User: How does this starting antibody Fv sit on its target, a DUF3906 family protein from Bacillus?

Target: MEKYPIEFTIISPNGEVYEPDIVYITANTPDAAIQQVENEIKNRMGKYYTYKVKISMQNEEEQLALF

Starting design: VH: EVQLVESGGGLVQPGGSLRLSCAASGFTFSSSIMNWVRQAPGKGLEWVGEILSKAKGYTTHYAESVKGRFTISRDDSKNSLYLQMNSLKTEDTAVYYCARDVLPSPGPRPEEEIEAPWGQGTTVTVSS VL: DIVMTQTPLSLSVTPGQPASISCKSSQSILEKFESRFPNWVLQKPGQSPQRLIYEVSKRDSGVPDRFSGSGSGTDFTLKISRVEAEDVGVYYCMQSVPHLTFGQGTKLEIK

A model of the two together, with the target as the first chain:
Amino acid sequence: MEKYPIEFTIISPNGEVYEPDIVYITANTPDAAIQQVENEIKNRMGKYYTYKVKISMQNEEEQLALF
Amino acid sequence: EVQLVESGGGLVQPGGSLRLSCAASGFTFSSSIMNWVRQAPGKGLEWVGEILSKAKGYTTHYAESVKGRFTISRDDSKNSLYLQMNSLKTEDTAVYYCARDVLPSPGPRPEEEIEAPWGQGTTVTVSS
Amino acid sequence: DIVMTQTPLSLSVTPGQPASISCKSSQSILEKFESRFPNWVLQKPGQSPQRLIYEVSKRDSGVPDRFSGSGSGTDFTLKISRVEAEDVGVYYCMQSVPHLTFGQGTKLEIK
């Protein structure tokens, strides 16, 4: 189990984009961490909001630490 | 000017039915999320349910306490929201409000898109 | 489900004195983002609810500037800098995700 930095972006019903947020998710894989964030957004925001979710890669050291 | 007006409340016996109406004006009703909220005597506010816009398929969601007994509908051509209440219980005794839900957005919006009006309420009493 | 917890549930204030009401939401992995949403609603005696504050700190039109909202994460506060007789009623914090959810209410009285 590792902590993954997950960036998510919420998009309003009018197409306006909130500033991205980063959360740290403990999971077995990067894909499992992404799925946790996607599921939570769907449960909480899924009425009229849309979203993008990805691993946050701020530098090479962070990328290498994921593997 | 934004207004919501509830009607249809009254006295009904347990097991009975009642239909509430909410007339809306002064905002774009057809694009709004509409809610029913109730308040039992001396108690706090309790969400009853919601109905989404036509763009979201008029999807409805209900509090567990009313699921299967209450049905929310809307008629966008009449700017009207409805609550059909069946199999009424004494616990359903409350003032019922309709309310607009305005979702947050980072961009500027006209004042009419920000307003979140409440109606004056209509009283439902369920007793023998 | 998200729970909104208010403290105190009752408040008795001398006119002209400040009042402060706290609201705590359930923790969430989205809490930083969701901290933008909470509203405050006032129900005066014999009246229907009316929104005072939206998006944490934005006052609705006609709301006096003695009302202010603040907060982040899961912790939110409504402050009244100088309580007046017209401020009596029940204050609710609320949010709309996933649906309308209210705190238990705080009854404000004048002593």

Expert: All structures and outcomes here are computed rather than measured. Numbering is sequential along each chain; binder residues carry HC (heavy chain) or LC (light chain), and unlabelled residues are the target's.

CDR-L1 covers a hydrophobic patch including Phe8, Ile10, Ile25 and Met45. CDR-L3 meets Arg44, Met45 and Lys47, the heavy-chain loops surround Tyr48, and CDR-H3 reaches Glu16 and Tyr18. This design is the initial baseline.

User: What does LC I29L do?

Expert: LC Ile29 in CDR-L1 rests against Ile25, Val37 and Glu40. The replacement is predicted to diminish binding sharply. The mutant cannot be placed reliably, so a need for isoleucine's particular shape is only an inference.

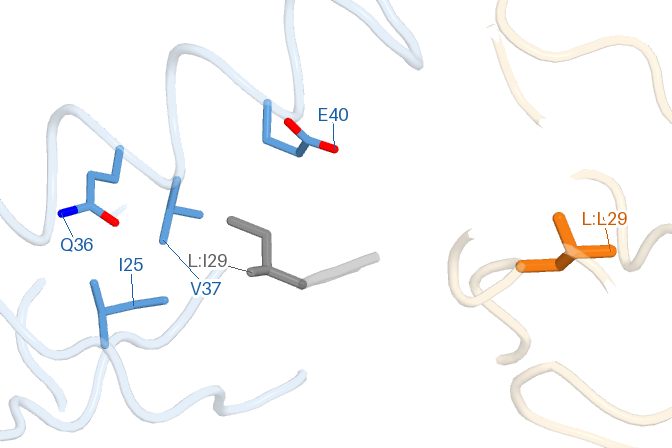
LC I29L overlaid on the baseline pose, with the old side chain gray, the new one orange, and target Ile25, Gln36, Val37 and Glu40 blue. Throughout, dashed lines are the polar contacts of just the one model drawn; the text goes by what most predictions agree on, which may be fewer bonds.

User: And LC P98V?

Expert: LC Pro98 in CDR-L3 lies against Arg44 and makes a backbone hydrogen bond with Lys47. The calculation strongly disfavors valine. No dependable pose emerges, but proline's ring may hold the loop in shape.

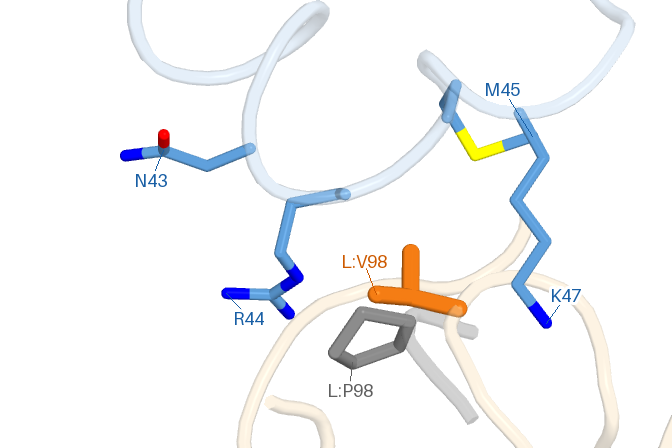
LC P98V overlaid on the baseline pose, beside Asn43, Arg44, Met45 and Lys47.

User: What about LC S96R?

Expert: LC Ser96, also in CDR-L3, has no consistent target contact. Arginine is predicted to be very damaging. Its pose is uncertain, though a long, charged side chain may disturb the loop.

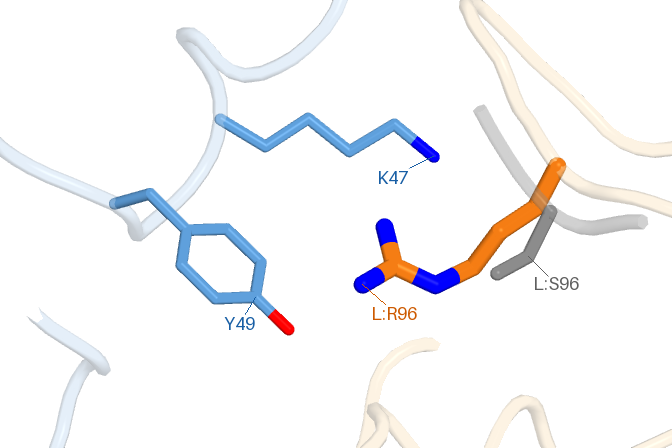
LC S96R overlaid on the baseline pose, near Lys47 and Tyr49.

User: And LC S96I?

Expert: This replaces the same non-contacting serine. The modelled interaction gets stronger, and the mutant becomes the baseline. Isoleucine makes no steady contact either, but HC Ile33 gains Lys47 and HC Lys56 gains Gly46 and Lys47, while HC Leu52 loses Tyr48. The benefit is probably indirect, perhaps through packing within the antibody.

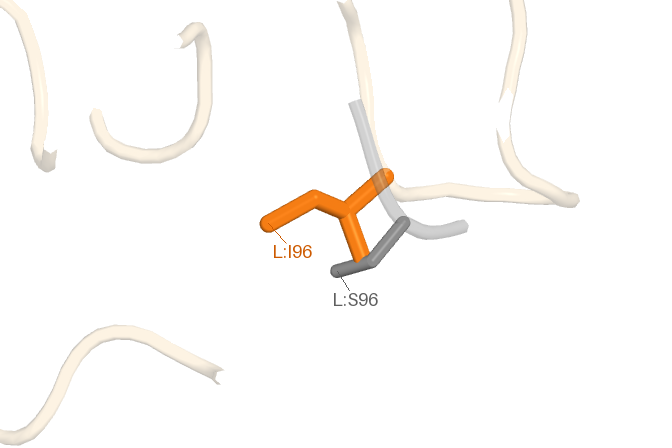
LC S96I, with no target residue near enough to draw.

User: How does HC P104V fare?

Expert: HC Pro104 in CDR-H3 forms a backbone hydrogen bond with Tyr18. Valine is predicted to destabilize the complex greatly. It keeps that bond, adds one to Tyr49 and leans on Tyr18, so contacts do not explain the result. Lost loop rigidity might.

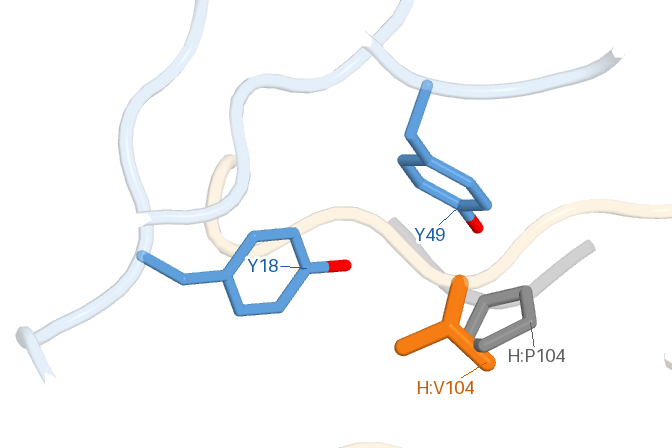
HC P104V beside Tyr18 and Tyr49.

User: What happens with LC E34L?

Expert: LC Glu34 in CDR-L1 forms a salt bridge with Arg44. Leucine is predicted to boost binding and joins the baseline. It nestles against Arg44 and Met45, suggesting that nonpolar cover for methionine and arginine's carbon chain outweighs the charge pair. Elsewhere, HC Leu52 regains Tyr48 and HC Ser105 bonds to Ser12, while HC Lys56 loses its contacts and HC Asp101 loses a hydrogen bond to Tyr48.

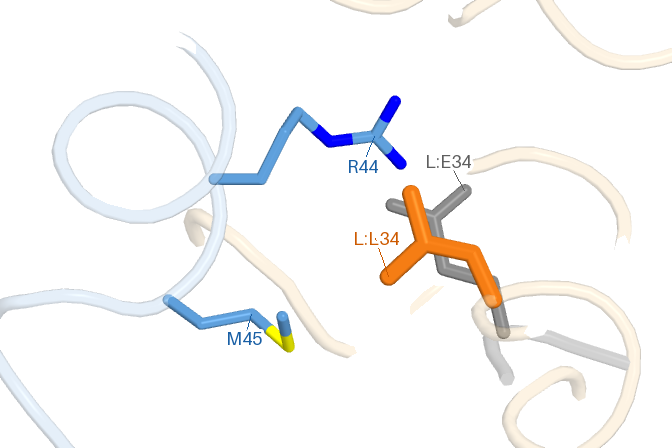
LC E34L beside Arg44 and Met45.

User: And HC S105L?

Expert: HC Ser105 in CDR-H3 hydrogen-bonds to Ser12 and Asn14, with a backbone bond to Tyr18. The modelled interaction gets weaker. Leucine trades those bonds for contact with Pro13, probably a poor exchange beside this polar target loop.

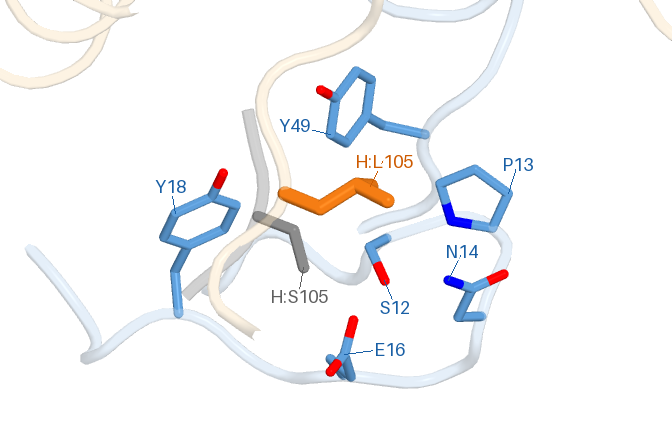
HC S105L with Ser12, Pro13, Asn14, Glu16 and Tyr18.

User: What about LC R36F?

Expert: LC Arg36 in CDR-L1 lies against Tyr18. Phenylalanine is predicted to diminish binding severely. It still touches Tyr18, and contacts elsewhere are both gained and lost, leaving no clear explanation. Arginine's charge may matter near Asp21.

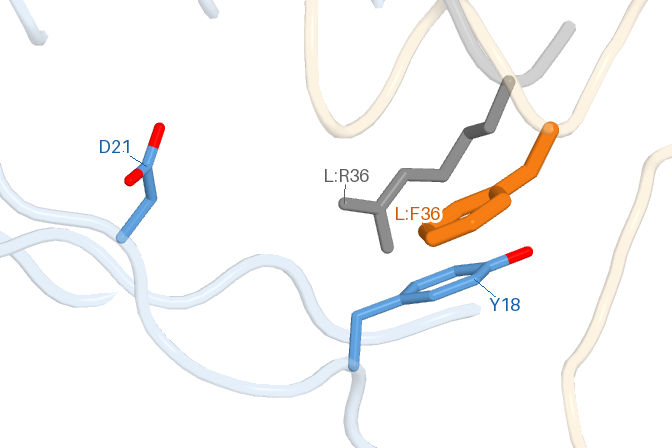
LC R36F beside Tyr18 and Asp21.

User: What does HC D101L do?

Expert: HC Asp101 in CDR-H3 has no lasting target contact in this baseline. The replacement is predicted to stabilize the complex and is carried forward. Leucine settles against Tyr48, as does HC Glu50. Either added packing or removal of the negative charge could be responsible.

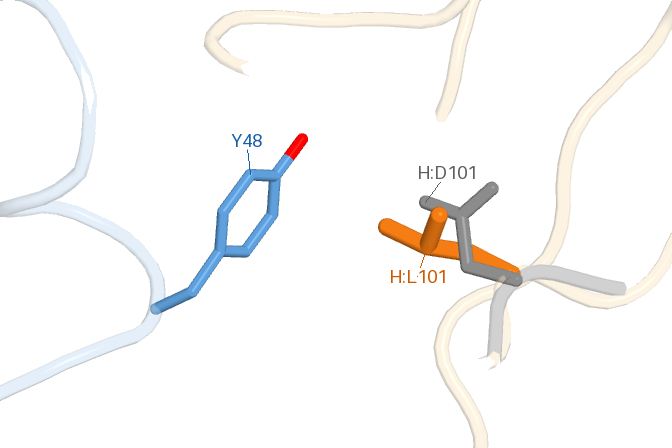
HC D101L beside Tyr48.

User: And LC I96F?

Expert: LC Ile96 now just grazes Tyr48. Phenylalanine is predicted to be tolerated without clear gain, so isoleucine stays. The ring also only brushes Tyr48, while contacts around Arg44 rearrange. Considering serine and arginine too, this position seems to prefer hydrophobic side chains, with latitude in size.

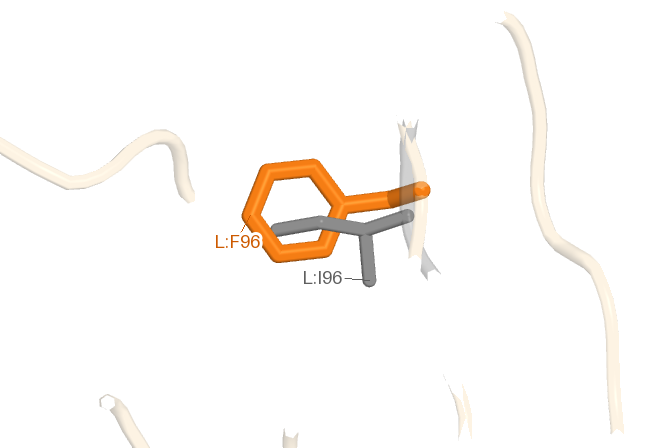
LC I96F, with no target residue close enough to show.

User: How about HC L101I?

Expert: HC Leu101 rests on Tyr48. The modelled interaction is essentially unchanged, and the baseline keeps leucine. Isoleucine scarcely reaches Tyr48, suggesting that close packing here is dispensable.

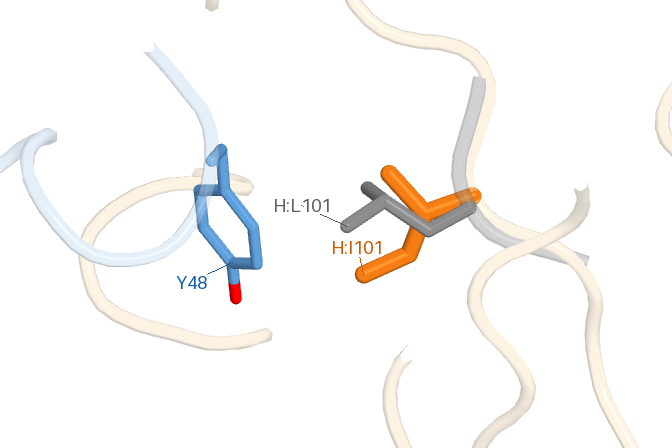
HC L101I beside Tyr48.

User: What happens with LC F33Y?

Expert: LC Phe33 in CDR-L1 sits among Phe8, Ile10, Tyr18 and Met45. Tyrosine is disfavored by the calculation. It keeps the first three partners but exchanges Met45 for Asp21. Its hydroxyl may be costly to bury in this largely nonpolar pocket.

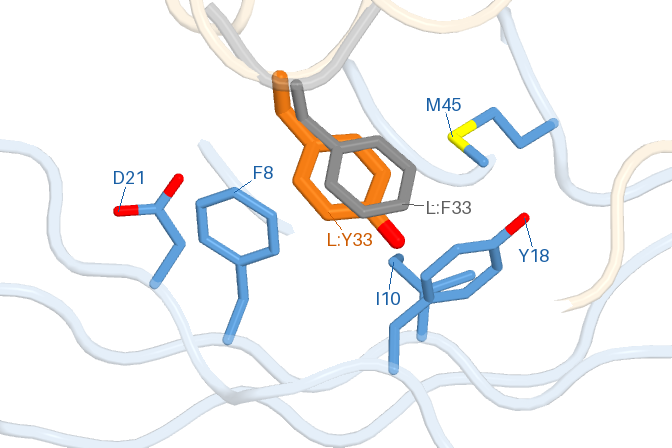
LC F33Y among Phe8, Ile10, Tyr18, Asp21 and Met45.

User: And HC L101N?

Expert: This again replaces the leucine resting on Tyr48. The calculation is indifferent, so leucine remains. Asparagine makes only glancing contact with Tyr48. Because it resembles aspartate yet does as well as leucine and isoleucine, the earlier gain probably comes from removing the charge.

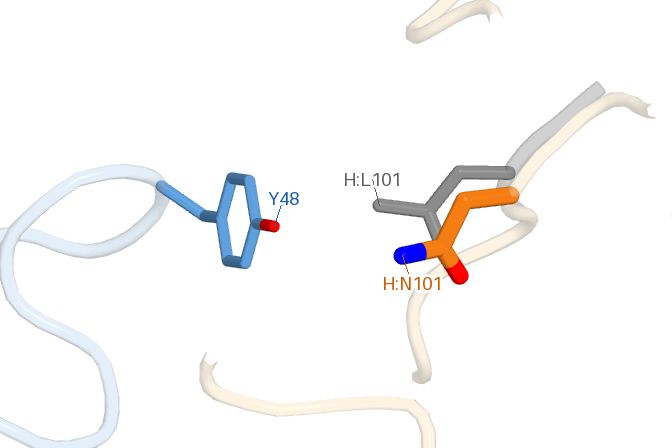
HC L101N beside Tyr48.

User: What about LC Q95G?

Expert: LC Gln95 in CDR-L3 only skims Arg44. Glycine is predicted to be highly damaging. It has no steady contact, and although some contacts appear elsewhere, HC Glu50 loses its salt bridge with Lys47, and CDR-H3 loses bonds to Ser12 and Glu16. Glutamine likely supports the arrangement of the loops.

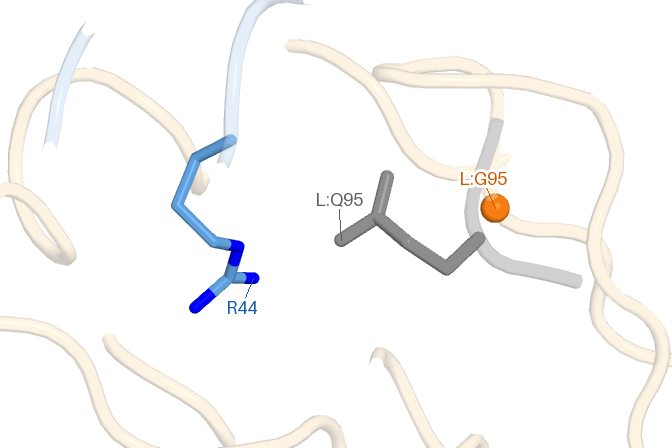
LC Q95G near Arg44.

User: How does HC S105H fare?

Expert: In this baseline, HC Ser105 hydrogen-bonds to Ser12 and Glu16, with its backbone bond to Tyr18. Histidine is predicted to be neutral and is not adopted. It touches Ser12 and preserves the Glu16 and Tyr18 bonds, which may be why it substitutes adequately.

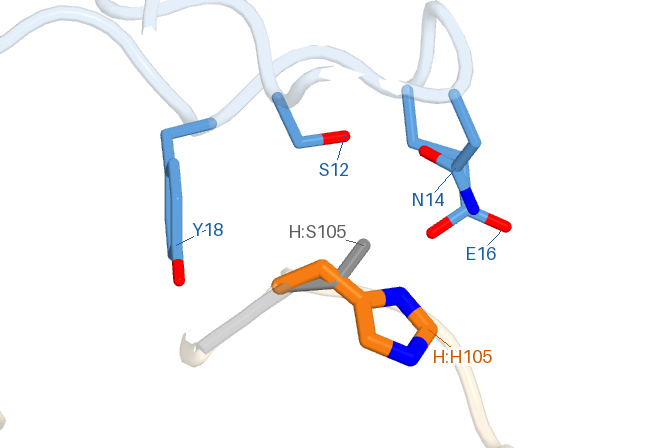
HC S105H with Ser12, Asn14, Glu16 and Tyr18.

User: And HC S105R?

Expert: The same serine, bonded to Ser12, Glu16 and Tyr18, becomes arginine. Predicted binding stays about level, and serine is retained. Arginine lies along Asn14, forms a salt bridge with Glu16 and keeps the backbone bond. Set beside leucine and histidine, it suggests that polarity matters more here than size.

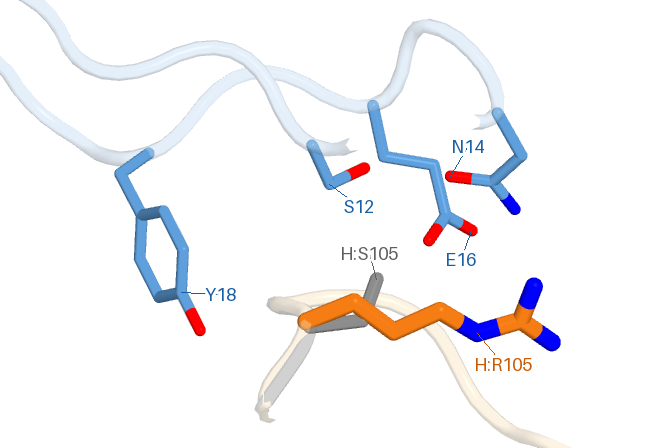
HC S105R with Ser12, Asn14, Glu16 and Tyr18.

User: Which design comes out best, and what does this target want?

Expert: The best is LC E34L + LC S96I + HC D101L, which the calculation favors far above the start, with a confidently modelled interface.

Its sequence: VH: EVQLVESGGGLVQPGGSLRLSCAASGFTFSSSIMNWVRQAPGKGLEWVGEILSKAKGYTTHYAESVKGRFTISRDDSKNSLYLQMNSLKTEDTAVYYCARLVLPSPGPRPEEEIEAPWGQGTTVTVSS VL: DIVMTQTPLSLSVTPGQPASISCKSSQSILEKFLSRFPNWVLQKPGQSPQRLIYEVSKRDSGVPDRFSGSGSGTDFTLKISRVEAEDVGVYYCMQIVPHLTFGQGTKLEIK

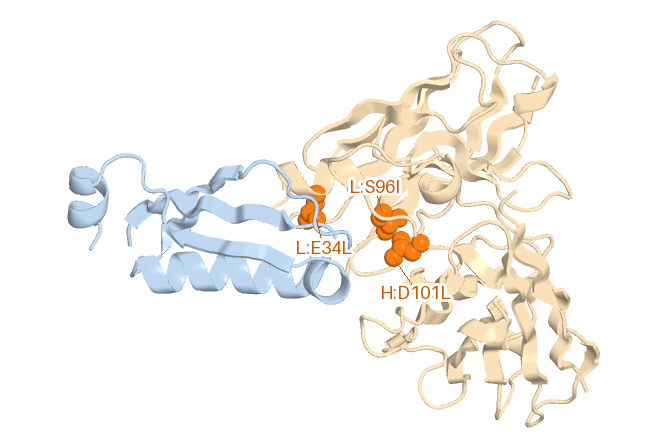
The whole final complex, with the target pale blue, the binder pale orange and side chains differing from the start as orange spheres.

The predictions favor a hydrophobic CDR-L1 face, with LC Ile29 against Ile25 and Val37, LC Phe33 against Phe8 and Ile10, and LC Leu34 over Arg44 and Met45. Alongside, they favor LC Arg36 on Tyr18 and a hydrogen-bonding side chain at HC 105 facing Ser12 and Glu16. Near Tyr48, they prefer an uncharged residue at HC 101 and a hydrophobic one at LC 96.

They also favor keeping LC Gln95, LC Pro98 and HC Pro104, probably for loop shape. They argue against arginine at LC 96, leucine at HC 105, and even the conservative swaps to leucine at LC 29 and tyrosine at LC 33.